A tyrosine on one of the target's helices lay at the heart of the binding site, with a lysine and an arginine nearby and proline-bearing loops farther out. The target was a MYND-type domain-containing protein from Phytophthora, and the binder was a 90-residue minibinder. All structures and outcomes described here were computed rather than measured, and experiments might show otherwise.

Target sequence: MEKNQQQQQQQATGEGPVGIAPCEHCGQPSHKRCSRCKAFSVCRQACMVAVWPKHQPDCDSVVNARKQINRRTLDVYDKYGVKEPPGRGSTMDVDKKLDFFLEMLKVHDLSSPENKDLTQSEKMLMNCCFNNTYRHAAGTFTASEFDTLKALMRAHQVGVSNQPPK

Starting binder sequence: MSRKNLTLDEVIEALEELLEELKKAVKEDPKKANEVIDEAIEVLEDNSKSIGKKTSDWYVKQLEEARKESLNAAYAALDNAIFYLDVYGP

This is the structural model for those sequences.
Amino acid sequence: MEKNQQQQQQQATGEGPVGIAPCEHCGQPSHKRCSRCKAFSVCRQACMVAVWPKHQPDCDSVVNARKQINRRTLDVYDKYGVKEPPGRGSTMDVDKKLDFFLEMLKVHDLSSPENKDLTQSEKMLMNCCFNNTYRHAAGTFTASEFDTLKALMRAHQVGVSNQPPK
Amino acid sequence: MSRKNLTLDEVIEALEELLEELKKAVKEDPKKANEVIDEAIEVLEDNSKSIGKKTSDWYVKQLEEARKESLNAAYAALDNAIFYLDVYGP
């Protein structure tokens, strides 16, 4: 329990995508992102200054979304009496672990009422957080337990809205 | 890397391997990243019997459209395809 909790201690807020993308101002390849929202490719400070008036509203929106995700995440942690998501060696009751991960997935689920009217950048953030939570759950449960989680997700249509519209 | 006649679970495993390759390539090698995306599309197309023709066509389209926007978008589209197949695929 203790070792896995410490090793599984991860930030509750999602991390944006990482990779090489063209700087939004100059077009040069960059793996750097806006340090504030982490969702906007920019190679250097001069480029960020130049695009800031155009970027700022989307930047503020993403920063607020990360704060709301973090608050809701911590509320789930408090409900289950944990300081971090349970890991592979957790002694938490299996039914409680299943409920915990279902609630965590719902924090990031685009069909949840709290996640309506999001910008494209906010939707991408939610999707990254959702997928990270899903993969963490896959690493935490046995195969049989994870099959149970997937069945519960199907029964409640969790994550159906986190795919691109058809 | 053409893989045919895979079961659903085998398709998911193949796409997960490609997702990890894509994650690395997106950071440093755009040409390799596009090759990995092509391989993922091939896996989806070649195994449409196992995953459903409509589902295969949908995710192939999402990958093609996403990479027009960015390699990060293509990574997210592949990640979503794997999630959906794993939970909702049968």

The starting design, which served as the first incumbent, engaged the target mainly through helix 4. There, binder residues F83, V87 and Y88 covered a patch around the target's Y134 and M153, while D79, N80 and D86 supplied polar contacts. Binder helices 1 and 3 reached loops near the target's N and C termini, respectively.

The first variant, D86H, replaced a helix 4 aspartate that hydrogen-bonded to target Y134 and formed a salt bridge with K150. Modelled with the target, it was seemingly a far weaker binder. No reliable pose emerged, but a mostly neutral histidine would be a poor substitute in a charge pair.

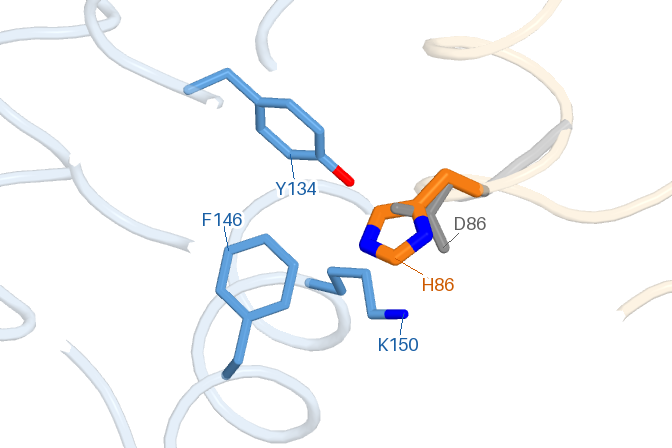
D86H is overlaid on the incumbent's pose, with the old side chain in gray, the new one in orange, and target residues Y134, F146 and K150 in blue. Only one of the repeated predictions is pictured each time, with dashes for its possible hydrogen bonds; some don't hold up in repeat predictions, and the text doesn't count them.

D86Y exchanged the same partner of target Y134 and K150 for tyrosine. With this edit, the binder was predicted to bind far worse. Its placement was uncertain; tyrosine can hydrogen-bond, but presumably lacked the charge and compactness needed here.

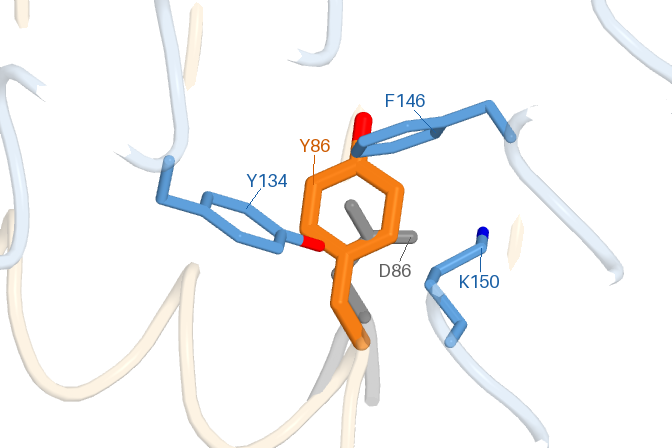
D86Y is overlaid on the incumbent's pose beside target Y134, F146 and K150.

D86P put proline in place of that aspartate. By the model's reckoning, this variant was a much weaker binder than the incumbent. The complex was again unresolved. Proline offers neither polar interaction and may also have distorted the end of the helix.

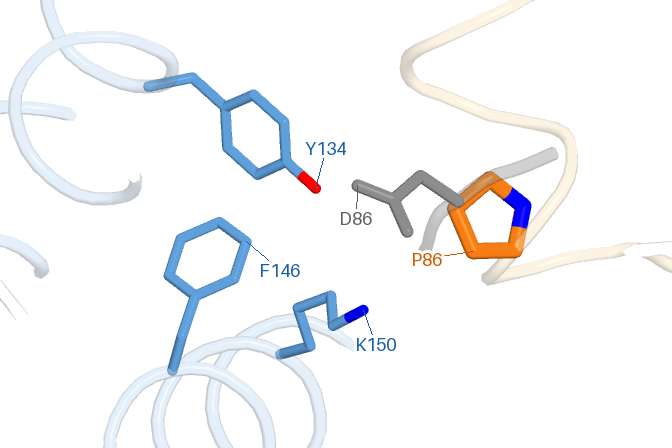
D86P is superimposed on the incumbent's pose with target Y134, F146 and K150.

D79Y altered another helix 4 aspartate, which rested against target N131 and paired with R135. Its computed effect was to reduce binding. No dependable structure was obtained, so loss of the salt bridge remained only a plausible explanation.

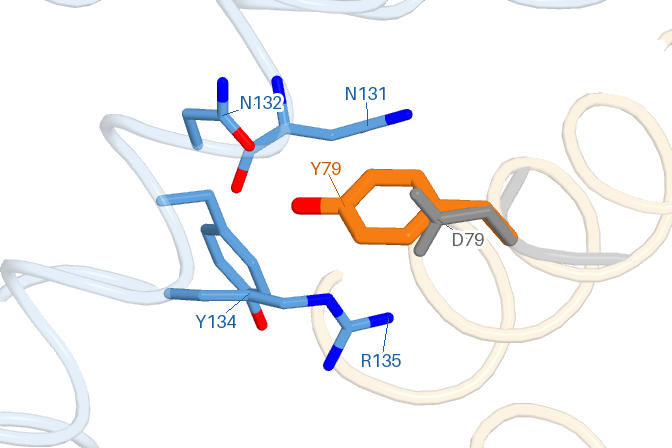
D79Y is laid onto the incumbent's pose near target N131, N132, Y134 and R135.

L19K changed a helix 1 leucine that only grazed target R135. Predicted recognition of the target was poorer. The variant could not be placed with confidence, and a charge here may have disturbed the binder's own hydrophobic packing.

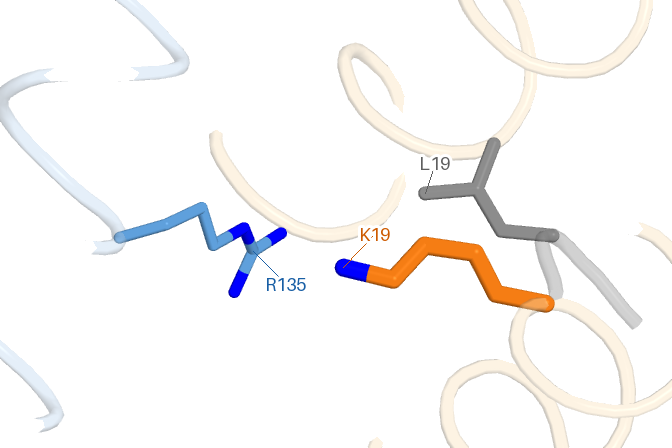
L19K is shown with target R135.

K27Q, also in helix 1, replaced a lysine in marginal contact with target G19 and I20. With it included, the binder was expected to outbind the incumbent by a wide margin, and the edit was carried forward. Q27 made a backbone hydrogen bond to target H31, which hardly explained so large a gain. Removing a positive charge near a region containing target R33 may have helped.

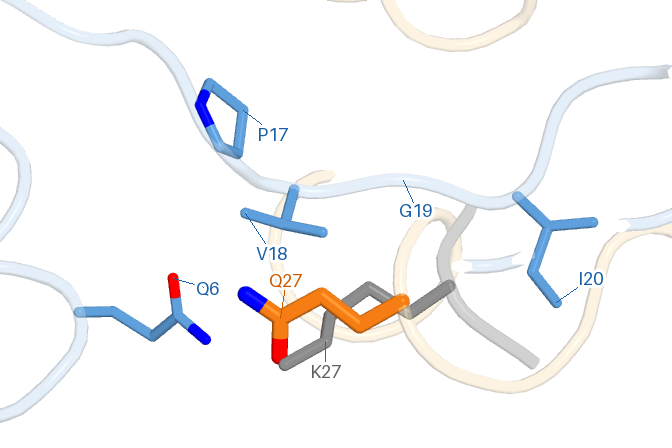
K27Q is shown with target Q6, P17, V18, G19 and I20.

F83S, made on this new incumbent, removed a helix 4 ring nestled among target F130, Y134, M153 and G159. The modelled variant appeared to be a far weaker binder. Serine hydrogen-bonded to target N131 and still touched Y134, against which binder D86 now also packed. These contacts probably could not compensate for the lost burial of a large nonpolar surface.

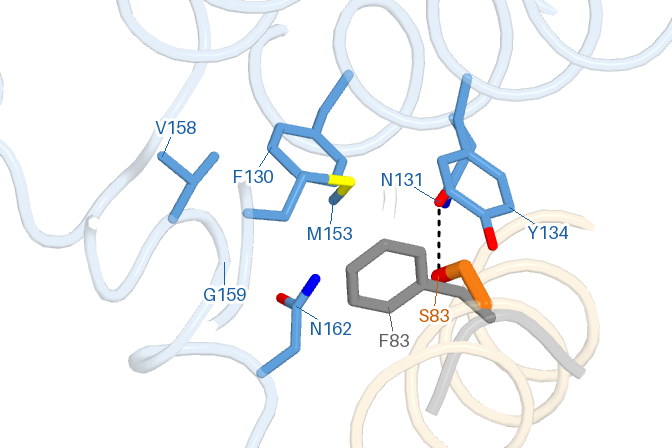
F83S is shown among target F130, N131, Y134, M153 and G159.

Y59M replaced a helix 3 tyrosine that hydrogen-bonded to the backbone of target N162 and leaned on P164. Once this edit was made, predicted binding was worse. Methionine kept no stable contact with the target, suggesting that the hydroxyl-bearing ring had helped hold the C-terminal loop.

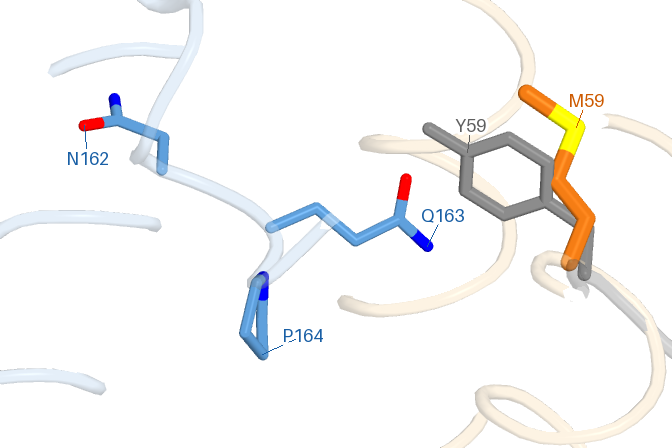
Y59M is shown beside target N162, Q163 and P164.

N80K altered a helix 4 asparagine that hydrogen-bonded to target N127 and N131 and touched N162. The model judged this variant a much weaker binder than the incumbent. Lysine merely lay against N127, although binder N72 gained contact with target P17. An amide can both donate and accept hydrogen bonds, which likely suited the target's asparagines better than a long, charged chain.

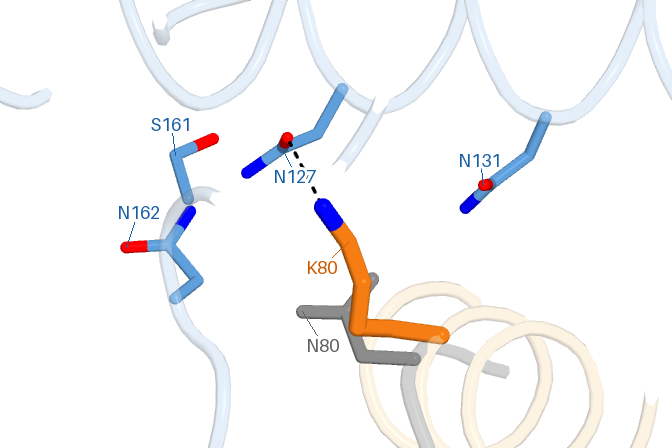
N80K is shown with target N127, N131, S161 and N162.

N72E changed a helix 4 residue that only brushed target P17, V18, G19, R33 and M124. The edit improved computed binding and joined K27Q in the incumbent. Glutamate packed against V18 and G19, hydrogen-bonded to the G19 backbone and formed a salt bridge with R33, so its added reach and charge were the likely cause. Binder K23, V26 and Q27 also settled against target P17, while V26 gave up its contact with G19 and its backbone hydrogen bond with I20.

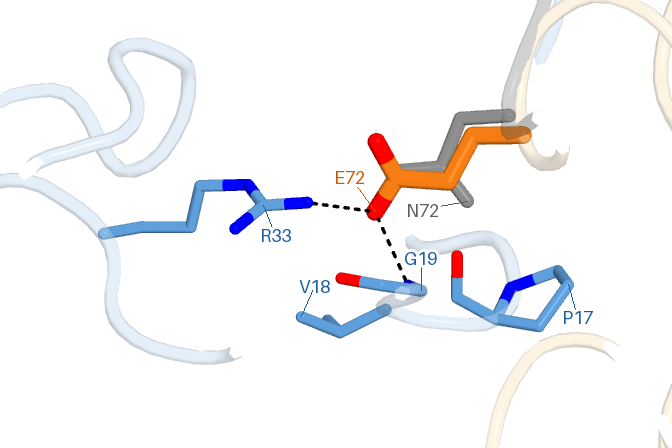
N72E is shown with target P17, V18, G19 and R33.

Y75F removed the hydroxyl from a helix 4 tyrosine lying against target P17. Predicted recognition was essentially unchanged, and the incumbent stayed. Phenylalanine kept the proline contact, and binder D86 gained packing against target K150. The ring alone seemed sufficient at this position.

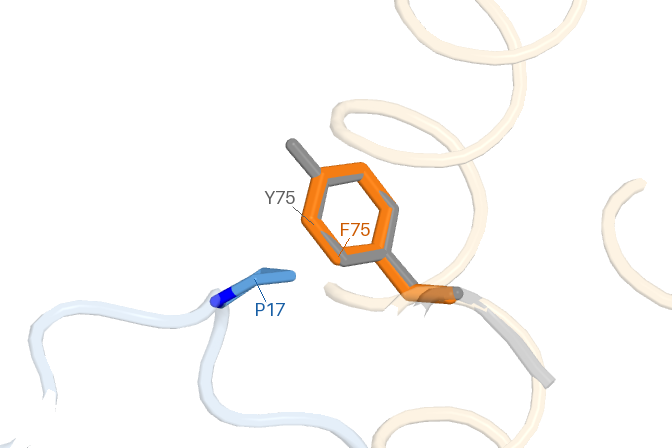
Y75F is shown next to target P17.

W58M replaced the helix 3 tryptophan that lay across target P164 and P165. A binder carrying it was expected to fall far short of the incumbent. Methionine only skimmed target K166; binder K54 lost its hydrogen bond to the P165 backbone, and binder Y59 lost its hold on N162 and P164. Aromatic faces pack well against prolines, and the indole may have positioned this loop for neighbouring side chains.

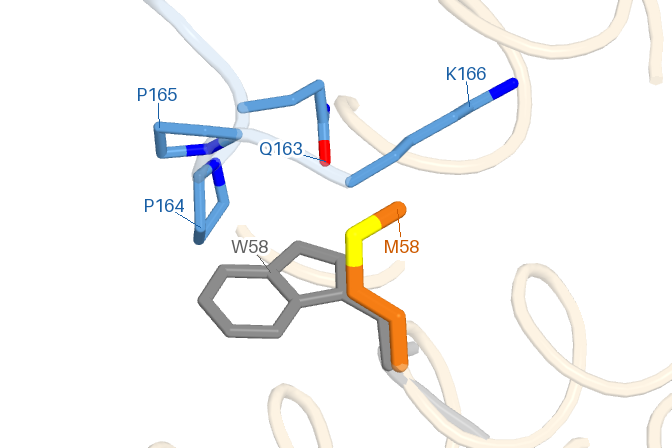
W58M is shown with target Q163, P164, P165 and K166.

E72F exchanged the glutamate that engaged target V18, G19 and R33 for phenylalanine. In the modelled complex, the variant was seemingly a weaker binder. The ring rested on target P17 instead, a nonpolar contact that apparently did not repay the lost salt bridge and hydrogen bond.

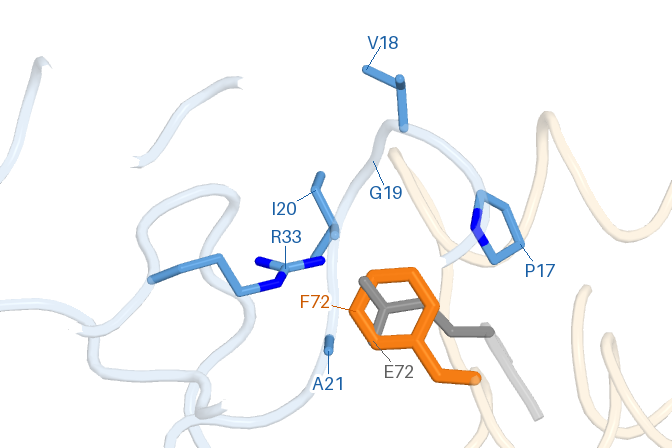
E72F is shown with target residues P17 through A21 and R33.

Y84K replaced a helix 4 tyrosine set against target Q163 and P164. With this edit, the binder was predicted to bind worse. Lysine hydrogen-bonded to the backbone of target V160 and N162, and binder E69 and A77 reached K166 and P164, respectively. However, binder P30, K54 and W58 lost their respective contacts with target I20, P165 and P164. The ring may have supported a better arrangement of the C-terminal loop.

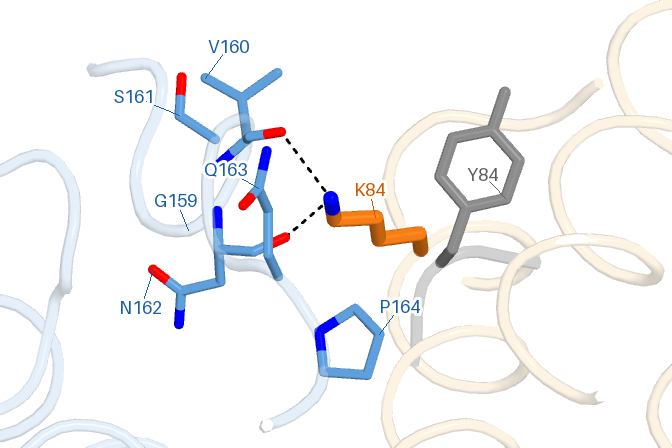
Y84K is shown along the target segment from G159 to P164.

L19E placed an acid at the helix 1 leucine that lightly touched target R135. By the model's estimate, the variant was weaker than the incumbent. Glutamate formed a salt bridge with R135, and binder Y75 hydrogen-bonded to the same arginine, but binder V26 and E72 parted from target P17 and V18, respectively. Since both charges had fared worse here, leucine probably mattered for the binder's internal packing.

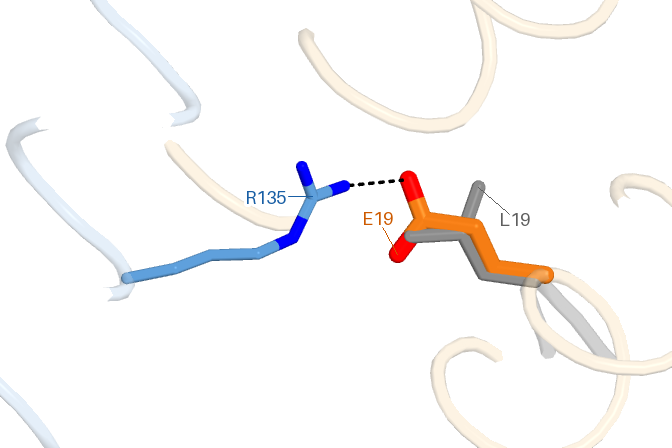
L19E is shown beside target R135.

N80E substituted glutamate for the asparagine that bridged target N127 and N131 and touched N162. Computed recognition was much poorer. Glutamate scarcely reached N127 or N131, and binder K54 lost its hydrogen bond to target P165. Together with N80K, this suggested a need for a short, neutral amide.

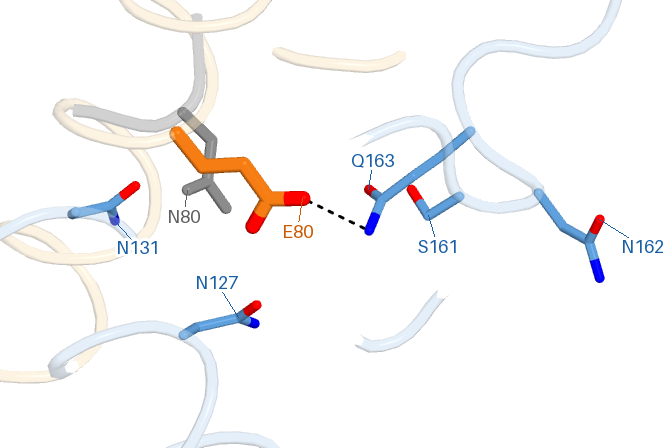
N80E is shown with target N127, N131, S161, N162 and Q163.

W58Q put glutamine in place of the tryptophan covering target P164 and P165. With it included, the binder was expected to underperform the incumbent. Glutamine retained only P164, and binder K54, N80 and V87 lost contacts with target P165, N162 and M153, respectively. The surviving proline contact may explain why the penalty was milder than for methionine, although neither matched the broad indole.

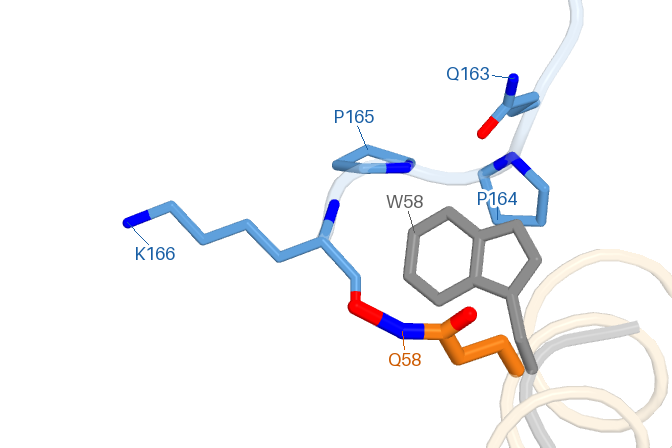
W58Q is shown beside target Q163, P164, P165 and K166.

D86R reversed the charge of the aspartate bound to target Y134 and K150. The modelled variant appeared to be a far weaker binder. It yielded no trustworthy pose. Repulsion from K150 was plausible, but what every replacement here shared was the loss of a short carboxylate.

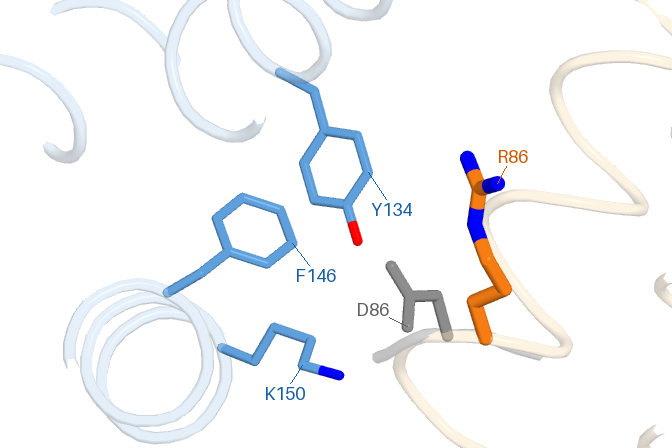
D86R is overlaid on the incumbent's pose with target Y134, F146 and K150.

The best design overall was K27Q/N72E, which had a confidently modelled interface and was predicted to bind far better than the starting design.

Final binder sequence: MSRKNLTLDEVIEALEELLEELKKAVQEDPKKANEVIDEAIEVLEDNSKSIGKKTSDWYVKQLEEARKESLEAAYAALDNAIFYLDVYGP

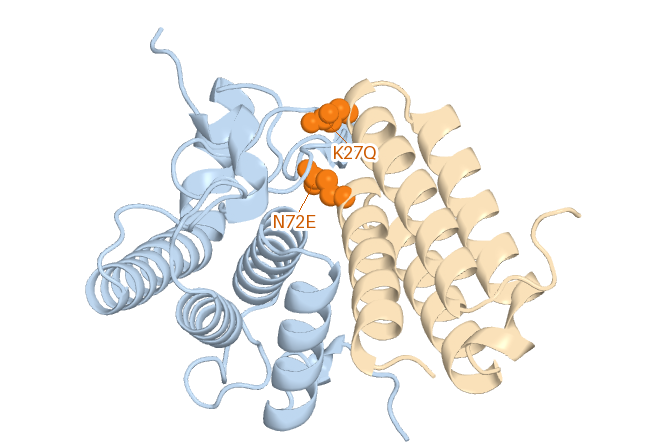
The whole final complex is shown with the target in pale blue, the binder in pale orange, and the side chains changed by K27Q/N72E as orange spheres.

Taken together, the predictions favored a binder anchored by helix 4, with a large hydrophobic ring at position 83 against target F130, Y134 and M153, an aspartate at 86 for Y134 and K150, and an asparagine at 80 for N127 and N131. Every replacement at these positions carried a large predicted cost. Acids at binder positions 79 and 72 suited target R135 and R33, while binder V87 and Y88 extended the interface but were never varied.

At the target's C-terminal loop, the predictions favored aromatic side chains: tryptophan at binder position 58 and tyrosines at 59 and 84. Near the N-terminal loop, either tyrosine or phenylalanine served at binder position 75, and glutamine was preferred to lysine at 27. They argued against placing a charge at 19 or 80, removing the acids paired with basic target residues, and trading aromatic packing for flexible or polar side chains, even where these made new hydrogen bonds.